Editing a minibinder against an actinomycete polyketide cyclase family protein

The starting design was a 69-residue minibinder that laid a three-stranded sheet across a helix and neighbouring loops of its target, a protein or domain of the polyketide cyclase / dehydrase and lipid transport family from Actinomycetes. All structures and binding outcomes here were predicted by computer, and none was measured.

Target sequence: MASFTAGKHAEAVVRASQQEIWDVLRDPDLMARFTPFLQSITETRSGEGGGETVHWVWQMTGLDVPGIDLKPRFTEKMVFAEPDRIDFTHDPPTDAGAKAEKASVEGWYELSPADDVEPGATNLVIDLQITVDLPVPKVAGGVVRTAMARVVDQMGDRFSANLLKHLGTTQV

Starting binder sequence: RRRYSTEEVKENLIRLAEERVREYVPPDSRVIQAKAALEREGDEEYVDVAVLVESPNGYSIWFFEFYLD

A model of the two together, with the target as the first chain:
Amino acid sequence: MASFTAGKHAEAVVRASQQEIWDVLRDPDLMARFTPFLQSITETRSGEGGGETVHWVWQMTGLDVPGIDLKPRFTEKMVFAEPDRIDFTHDPPTDAGAKAEKASVEGWYELSPADDVEPGATNLVIDLQITVDLPVPKVAGGVVRTAMARVVDQMGDRFSANLLKHLGTTQV
Amino acid sequence: RRRYSTEEVKENLIRLAEERVREYVPPDSRVIQAKAALEREGDEEYVDVAVLVESPNGYSIWFFEFYLD
Repeated sequence: MASFTAGKHAEAVVRASQQEIWDVLRDPDLMARFTPFLQSITETRSGEGGGETVHWVWQMTGLDVPGIDLKPRFTEKMVFAEPDRIDFTHDPPTDAGAKAEKASVEGWYELSPADDVEPGATNLVIDLQITVDLPVPKVAGGVVRTAMARVVDQMGDRFSANLLKHLGTTQV
Repeated sequence: RRRYSTEEVKENLIRLAEERVREYVPPDSRVIQAKAALEREGDEEYVDVAVLVESPNGYSIWFFEFYLD
């Protein structure tokens, strides 16, 4: 069993209001639709003492290894600071434990006004890191890292194109 | 009586693995990367080959073991 990590940091200035972009990022169905290799995102809520805790259960696809049942599914604690920021961290169910989930994502999205670039535009920053545990031979390590980097890049590129199309706008 | 360097063996087996992978993947797929490593377990030597394939629906990784004698 080996652990593999791929990260993405991307910045864009989008010709849309901060709230318009927030409404997409907050919507698990739109996020799954706009991002390749995301089969579904399911939101669950639990009522704990000082407020609700929101989880997104991410179901991924897009990497196939014959002989390994690889369908990454992982549970993320979501913290929403509307309309500015979303943070997500791995928070698997207590009864299953962290080692029952072989993948996770850590990261955040941040929105801020970009009026200094163009009035009414929004600065969107994405920073995330995906981790996957795989039982592969040593020779496969570099190949897995290349595959993960390709997956993350396609996710970012397709999400950006789909977001702009959905908003009917362009980036600066 | 033929002697191949380790690197020549790896290169030949990568080529063979890439050829074999084409039998299992969609025709519009392409090989992105391939790696080979010489391994030894007990009395046996073999070459592990990993091949990364890009297809319209995603990526796949294929493994081959080629025993040397």

The binder's third strand paired with a target loop, Y59 and I61 making backbone hydrogen bonds to the stretch from G62 to D64. Its side chains reached across to the target helix, with Y59 against R150, V151 and Q154, I61 against V143 and V144, and F63 near the helix start at P137 and A140. From the second strand, A50 and L52 covered the helix face between target V139 and A147. Binder Q33, K35 and A37, on the first strand, ran along its flank. Each mutant was made from the best design so far, the parent, and compared with it.

The first mutant carried A36->I and A37->L, and its predicted grip on the target was far looser than the parent's. In the parent, binder A37 rested on target V139, while A36 only grazed it. The mutant could not be placed reliably on the target, so there were no new contacts to read. Larger side chains may have crowded the start of the helix, but neither edit was tested alone.

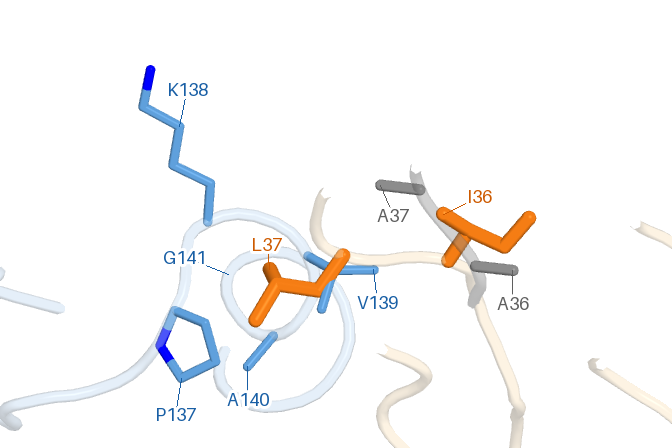
A36->I and A37->L overlaid on the parent's pose near target P137 to G141, with old side chains in gray, new ones in orange and target residues in blue. Here and below, any dashes link polar atoms that lie close in one sampled model; the discussion ignores those that don't recur across predictions.

The form with R30->Y, K35->L and Y59->Q was predicted to hold the target much less tightly. Y30 removed a positive charge from beside target R150, and L35 lay against target G142 as well as V143. Q59 made hydrogen bonds to target R150 and the A147 backbone, but gave up the tyrosine's contacts with V151 and Q154 and its backbone bond to G62. Binder E54 also lost its hydrogen bond to target Q154, and F63 came away from target P137. Losing the ring at 59 was a plausible cause, though the other edits could have contributed.

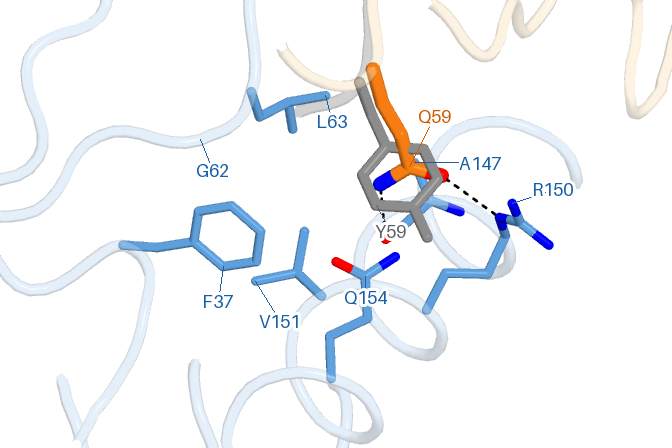
Y59->Q among target F37, G62, L63, A147, R150, V151 and Q154.

After Q33->R and K35->Y, the modelled interface was far less stable. Binder Q33 had lain against target V143 and T146, hydrogen bonding to the threonine, and K35 had also leaned on V143. No dependable pose emerged for the mutant, and this pair alone could not show which edit did the damage.

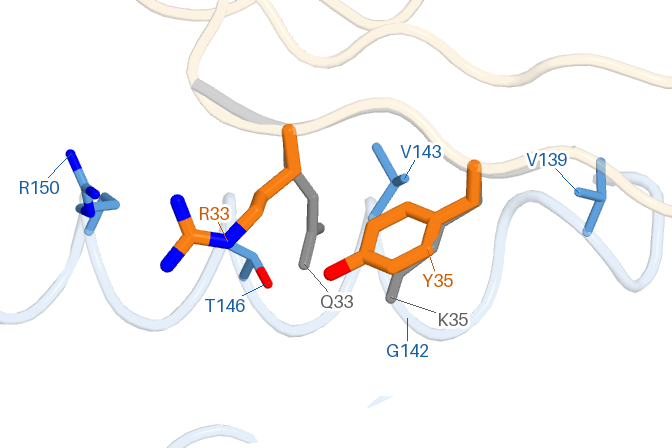
Q33->R and K35->Y overlaid on the parent's pose, beside target V139, G142, V143, T146 and R150.

With K35->Y alone, the target was expected to be held far more weakly. The binder again found no convincing position, so the tyrosine was enough to cause such a loss without R33. A lysine can lay its methylene groups on target V143 and bend its tip toward solvent, whereas a broad, rigid ring may have had nowhere to go so close to the helix.

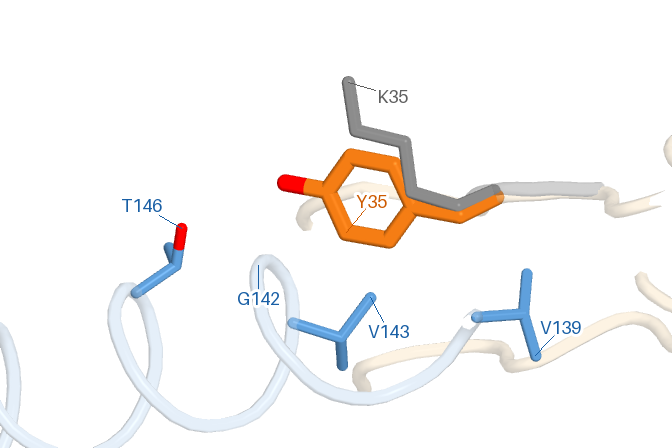
K35->Y overlaid on the parent's pose, beside target V139, G142, V143 and T146.

D48->T on the binder left predicted binding about level with the parent. This second-strand position touched target V139 as either aspartate or threonine, which suggested that the contact needed no negative charge. The edit was not kept.

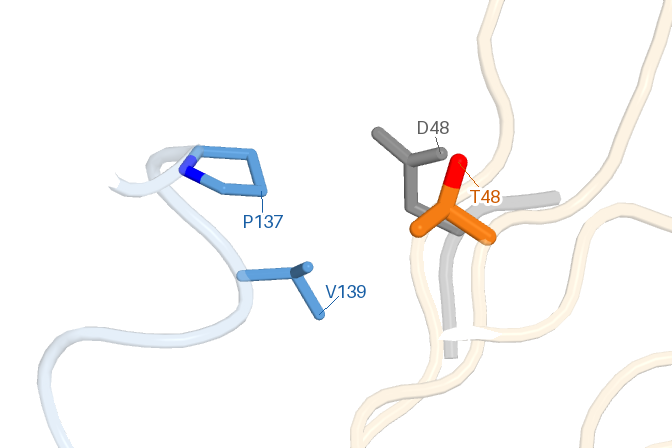
D48->T next to target P137 and V139.

The mutant with L52->A and F63->E had a far looser computed grip. Binder L52 had spanned target V143, T146 and A147, and alanine reached only V143. F63 had sat among target V65, V136, P137 and A140, and glutamate retained only P137. A new contact between binder I32 and target T146 did not make up the difference. The likely trouble was lost hydrophobic cover on the helix, a carboxylate in a nonpolar hollow, or both.

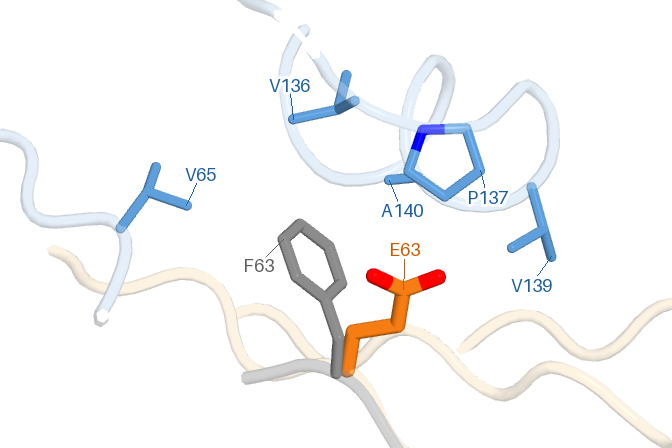
F63->E among target V65, V136, P137, V139 and A140.

The A50->V form was predicted to grip about as tightly as the parent. In the middle of the sheet, valine met the same target residues as alanine: V139, A140 and V143. Elsewhere, binder I32, D48 and E54 lost their respective contacts with target R150, V139 and Q154. The added bulk seemed to be absorbed by small shifts without any net benefit, and the starting design remained the parent.

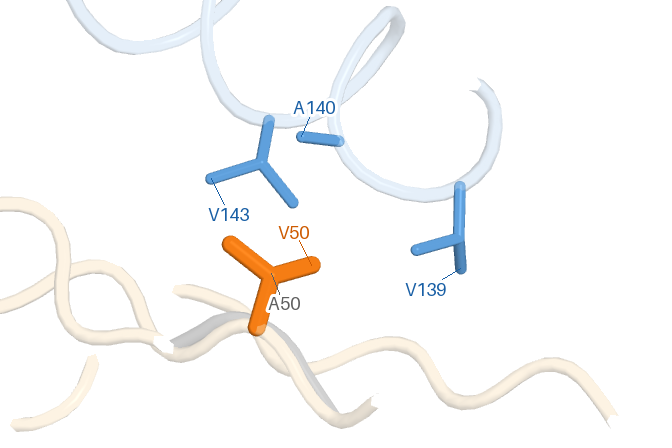
A50->V facing target V139, A140 and V143.

With K35->M, D48->E and I61->M together, the interface was computed to be much less stable. Of the residues replaced, I61 was the most central, wedged between target L63 and V65 on the loop and V143 and V144 on the helix. Exchanging a beta-branched residue that favors strands for a flexible methionine might have loosened that junction. The mutant gave no trustworthy pose, however, and the edits facing target V143 and V139 from positions 35 and 48 could not be ruled out.

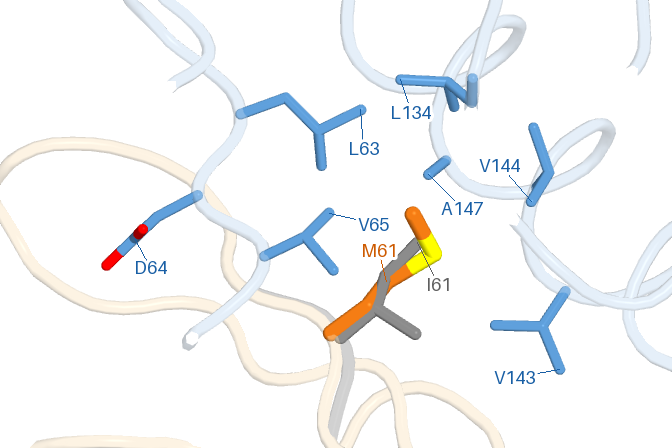
I61->M with target L63, D64, V65, L134, V143, V144 and A147.

With F63->L in place, the target was predicted to be held more tightly. The phenylalanine had pressed against target V65, V136, P137 and A140, whereas leucine only brushed them, and binder E54 lost its hydrogen bond to target Q154. The contacts therefore did not explain the gain. Perhaps a smaller side chain that was still hydrophobic let the sheet settle more comfortably. This mutant became the parent.

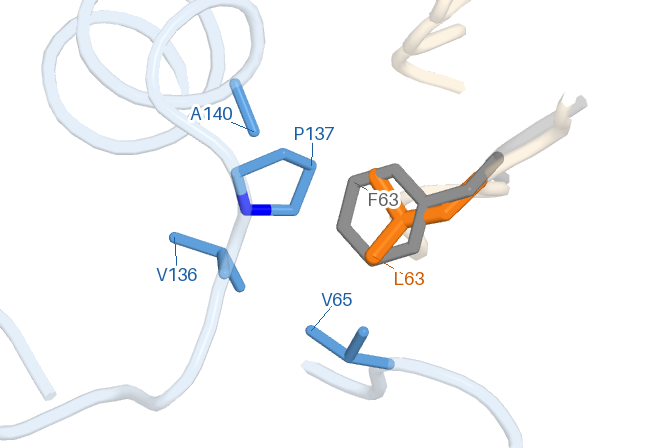
F63->L among target V65, V136, P137 and A140.

R30->L and Y59->L on the binder left computed binding roughly unchanged from the new parent. L30 removed the like charge near target R150 and made no lasting contact of its own. L59 preserved the backbone bonds to target G62 and D64 and lay against A147, R150 and V151. The tyrosine's hydrogen bond to target Q154 went, but binder E54 picked one up, along with a salt bridge to target R150. In this setting an aliphatic side chain could apparently stand in for the ring. Neither edit was carried forward.

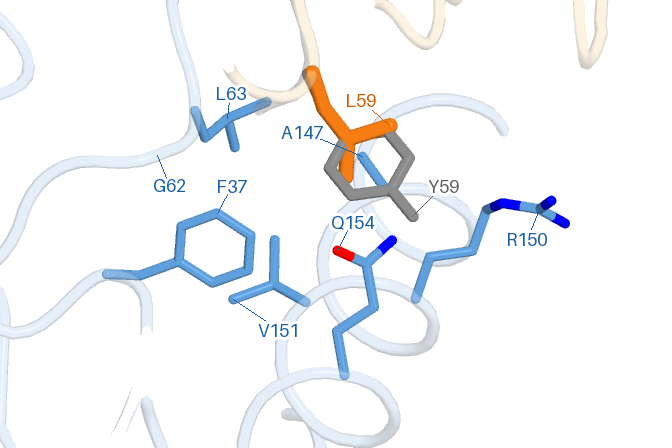
Y59->L among target F37, G62, L63, A147, R150, V151 and Q154.

The Y59->S mutant's predicted grip was far looser than the parent's. Serine retained the backbone bonds to target G62 and D64, but lost the packing against R150 and V151 and the hydrogen bond to Q154. Gains elsewhere, including the salt bridge from binder E54 to target R150, did not rescue it. Taken with the leucine and glutamine mutants, this suggested that strand pairing was not enough, and that position 59 needed a nonpolar body large enough to reach target V151.

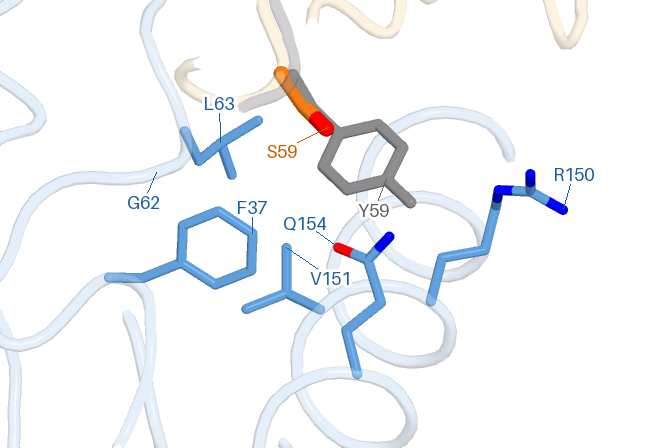
Y59->S among target F37, G62, L63, R150, V151 and Q154.

The form carrying K35->T and A36->V was modelled as gripping about as tightly as the parent. T35 stayed against target V143 and added a hydrogen bond to the V139 backbone, while V36, like the alanine, hardly met V139. Binder A50 shifted its contact from target V143 to V139. Modest beta-branched residues thus seemed acceptable on this part of the first strand, but the parent stayed as it was.

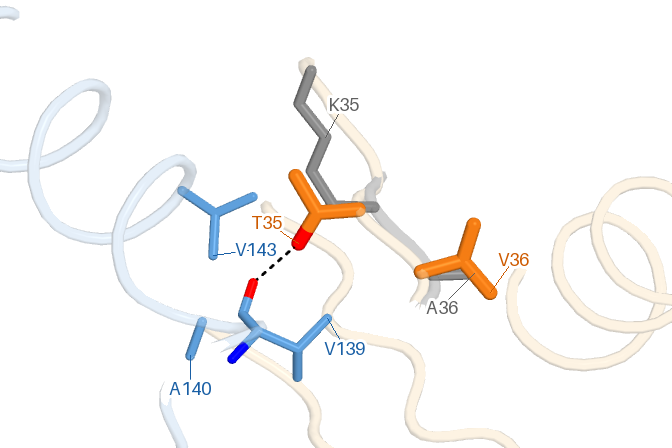
K35->T and A36->V beside target V139, A140 and V143.

After A37->M and D48->Y, the predicted interface was less stable. Both positions still touched target V139, and M37 now reached target K138 while Y48 reached P137. The added contacts offered no explanation for the loss. As with A37->L earlier, extra bulk at the start of the helix may have been unwelcome, though neither mutant isolated position 37.

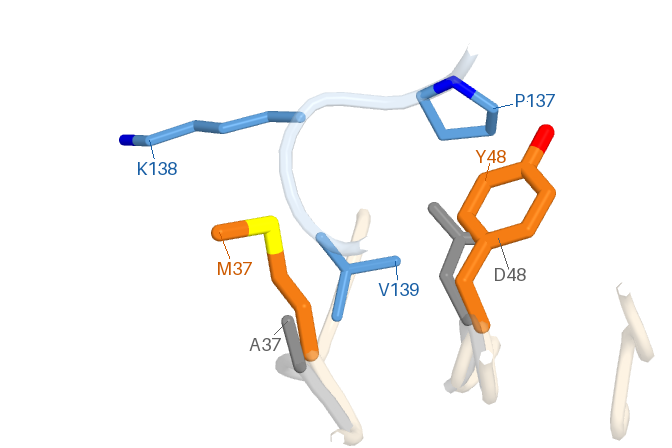
A37->M and D48->Y around target P137, K138 and V139.

With K35->R and E65->R in the binder, the target was expected to be held more tightly. R35 lay against target V143 just as lysine had, and binder position 65, on the third strand, had no persistent contact with the target before or after. Nothing in the contacts accounted for the improvement, which might have come from altered charge on the binder's own sheet. Both edits passed into the parent, joining F63->L.

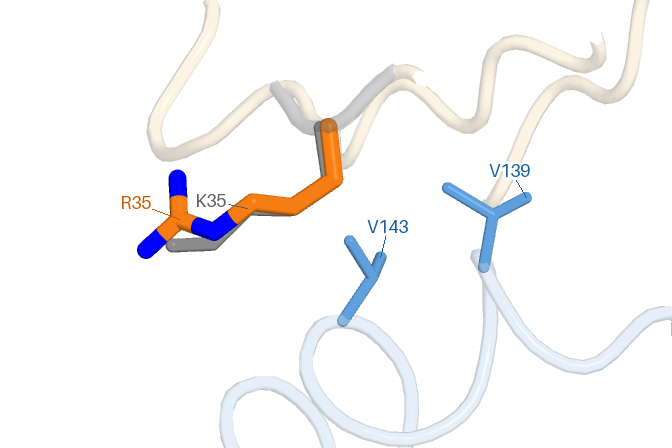
K35->R beside target V139 and V143.

V9->L and D48->E on the binder left predicted binding essentially flat. Position 9, in the binder's first helix, stayed clear of the target. The longer E48 settled against target P137, where aspartate had only skimmed P137 and V139. That closer fit brought no evident advantage, and the pair was not retained.

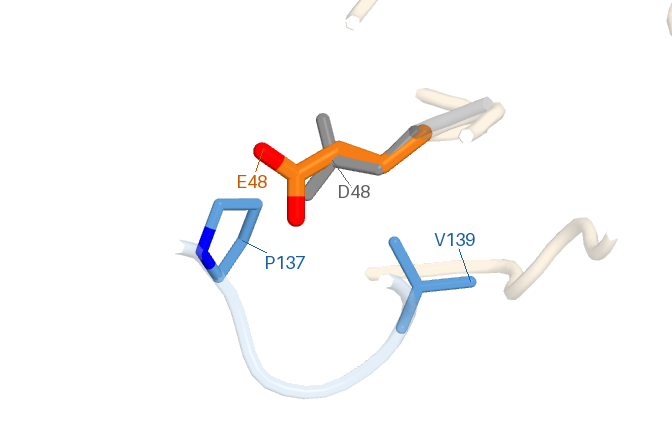
D48->E next to target P137 and V139.

The mutant combining Y24->R, R35->D and D48->E had a tighter predicted grip than the parent. Position 24, in the binder's first helix, did not engage the target as either residue. D35 made only glancing contact with target V139, G142 and V143, where arginine had rested on V143, and E48 lay against both P137 and V139. Binder E54 gained a salt bridge to target R150, while Q33 lost its packing against target T146 and I61 against target V65. No single edit could be credited, particularly as D48->E had just appeared in a neutral pair. All three were kept.

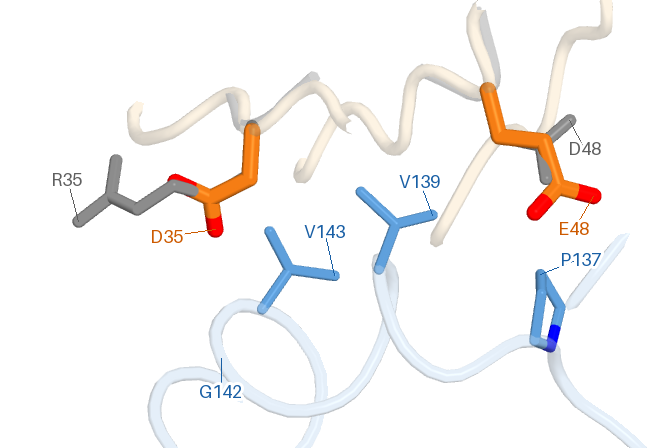
R35->D and D48->E with target P137, V139, G142 and V143.

That mutant was the best design of the run, with a confidently modelled interface and predicted binding far better than at the start. It differed from the starting design by Y24->R, K35->D, D48->E, F63->L and E65->R.

Final binder sequence: RRRYSTEEVKENLIRLAEERVRERVPPDSRVIQADAALEREGDEEYVEVAVLVESPNGYSIWLFRFYLD

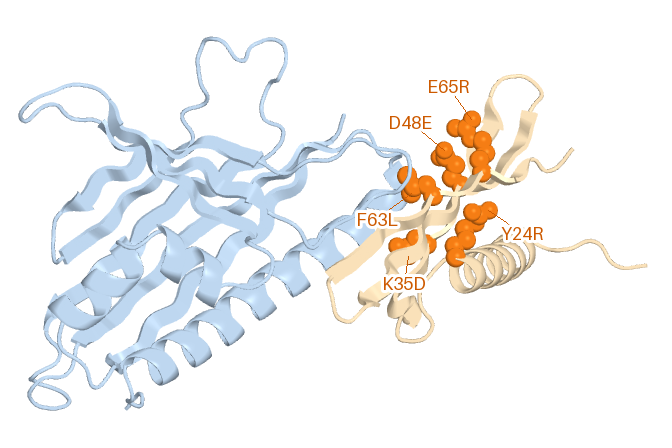
The whole final complex, with the target in pale blue, the binder in pale orange and the side chains that differ from the start as orange spheres.

Overall, the predictions favored a binder whose third strand paired with the target loop at G62 and D64 while nonpolar side chains covered the helix. Binder position 59 needed enough hydrophobic bulk to reach target R150 and V151, as tyrosine or leucine did. I61 and L52 remained over the region around target V143, and were only ever replaced in combinations that fared far worse. Position 50 accepted alanine or valine, and position 63 did better with leucine than with phenylalanine. Around this core, the final design had a hydrogen bond from binder Q33 to target T146 and a salt bridge from E54 to target R150.

At the rim, the predictions favored retaining a small residue at binder position 37 and a polar one at 35, where lysine, threonine, arginine and aspartate all appeared in designs that held level or improved. Position 48 tolerated aspartate, threonine or glutamate. The clearest things to avoid were tyrosine at 35 and serine at 59, each sufficient for a large predicted loss. Less certainly, the combined edits argued against crowding target V139, trimming binder L52, or placing a charge at binder position 63.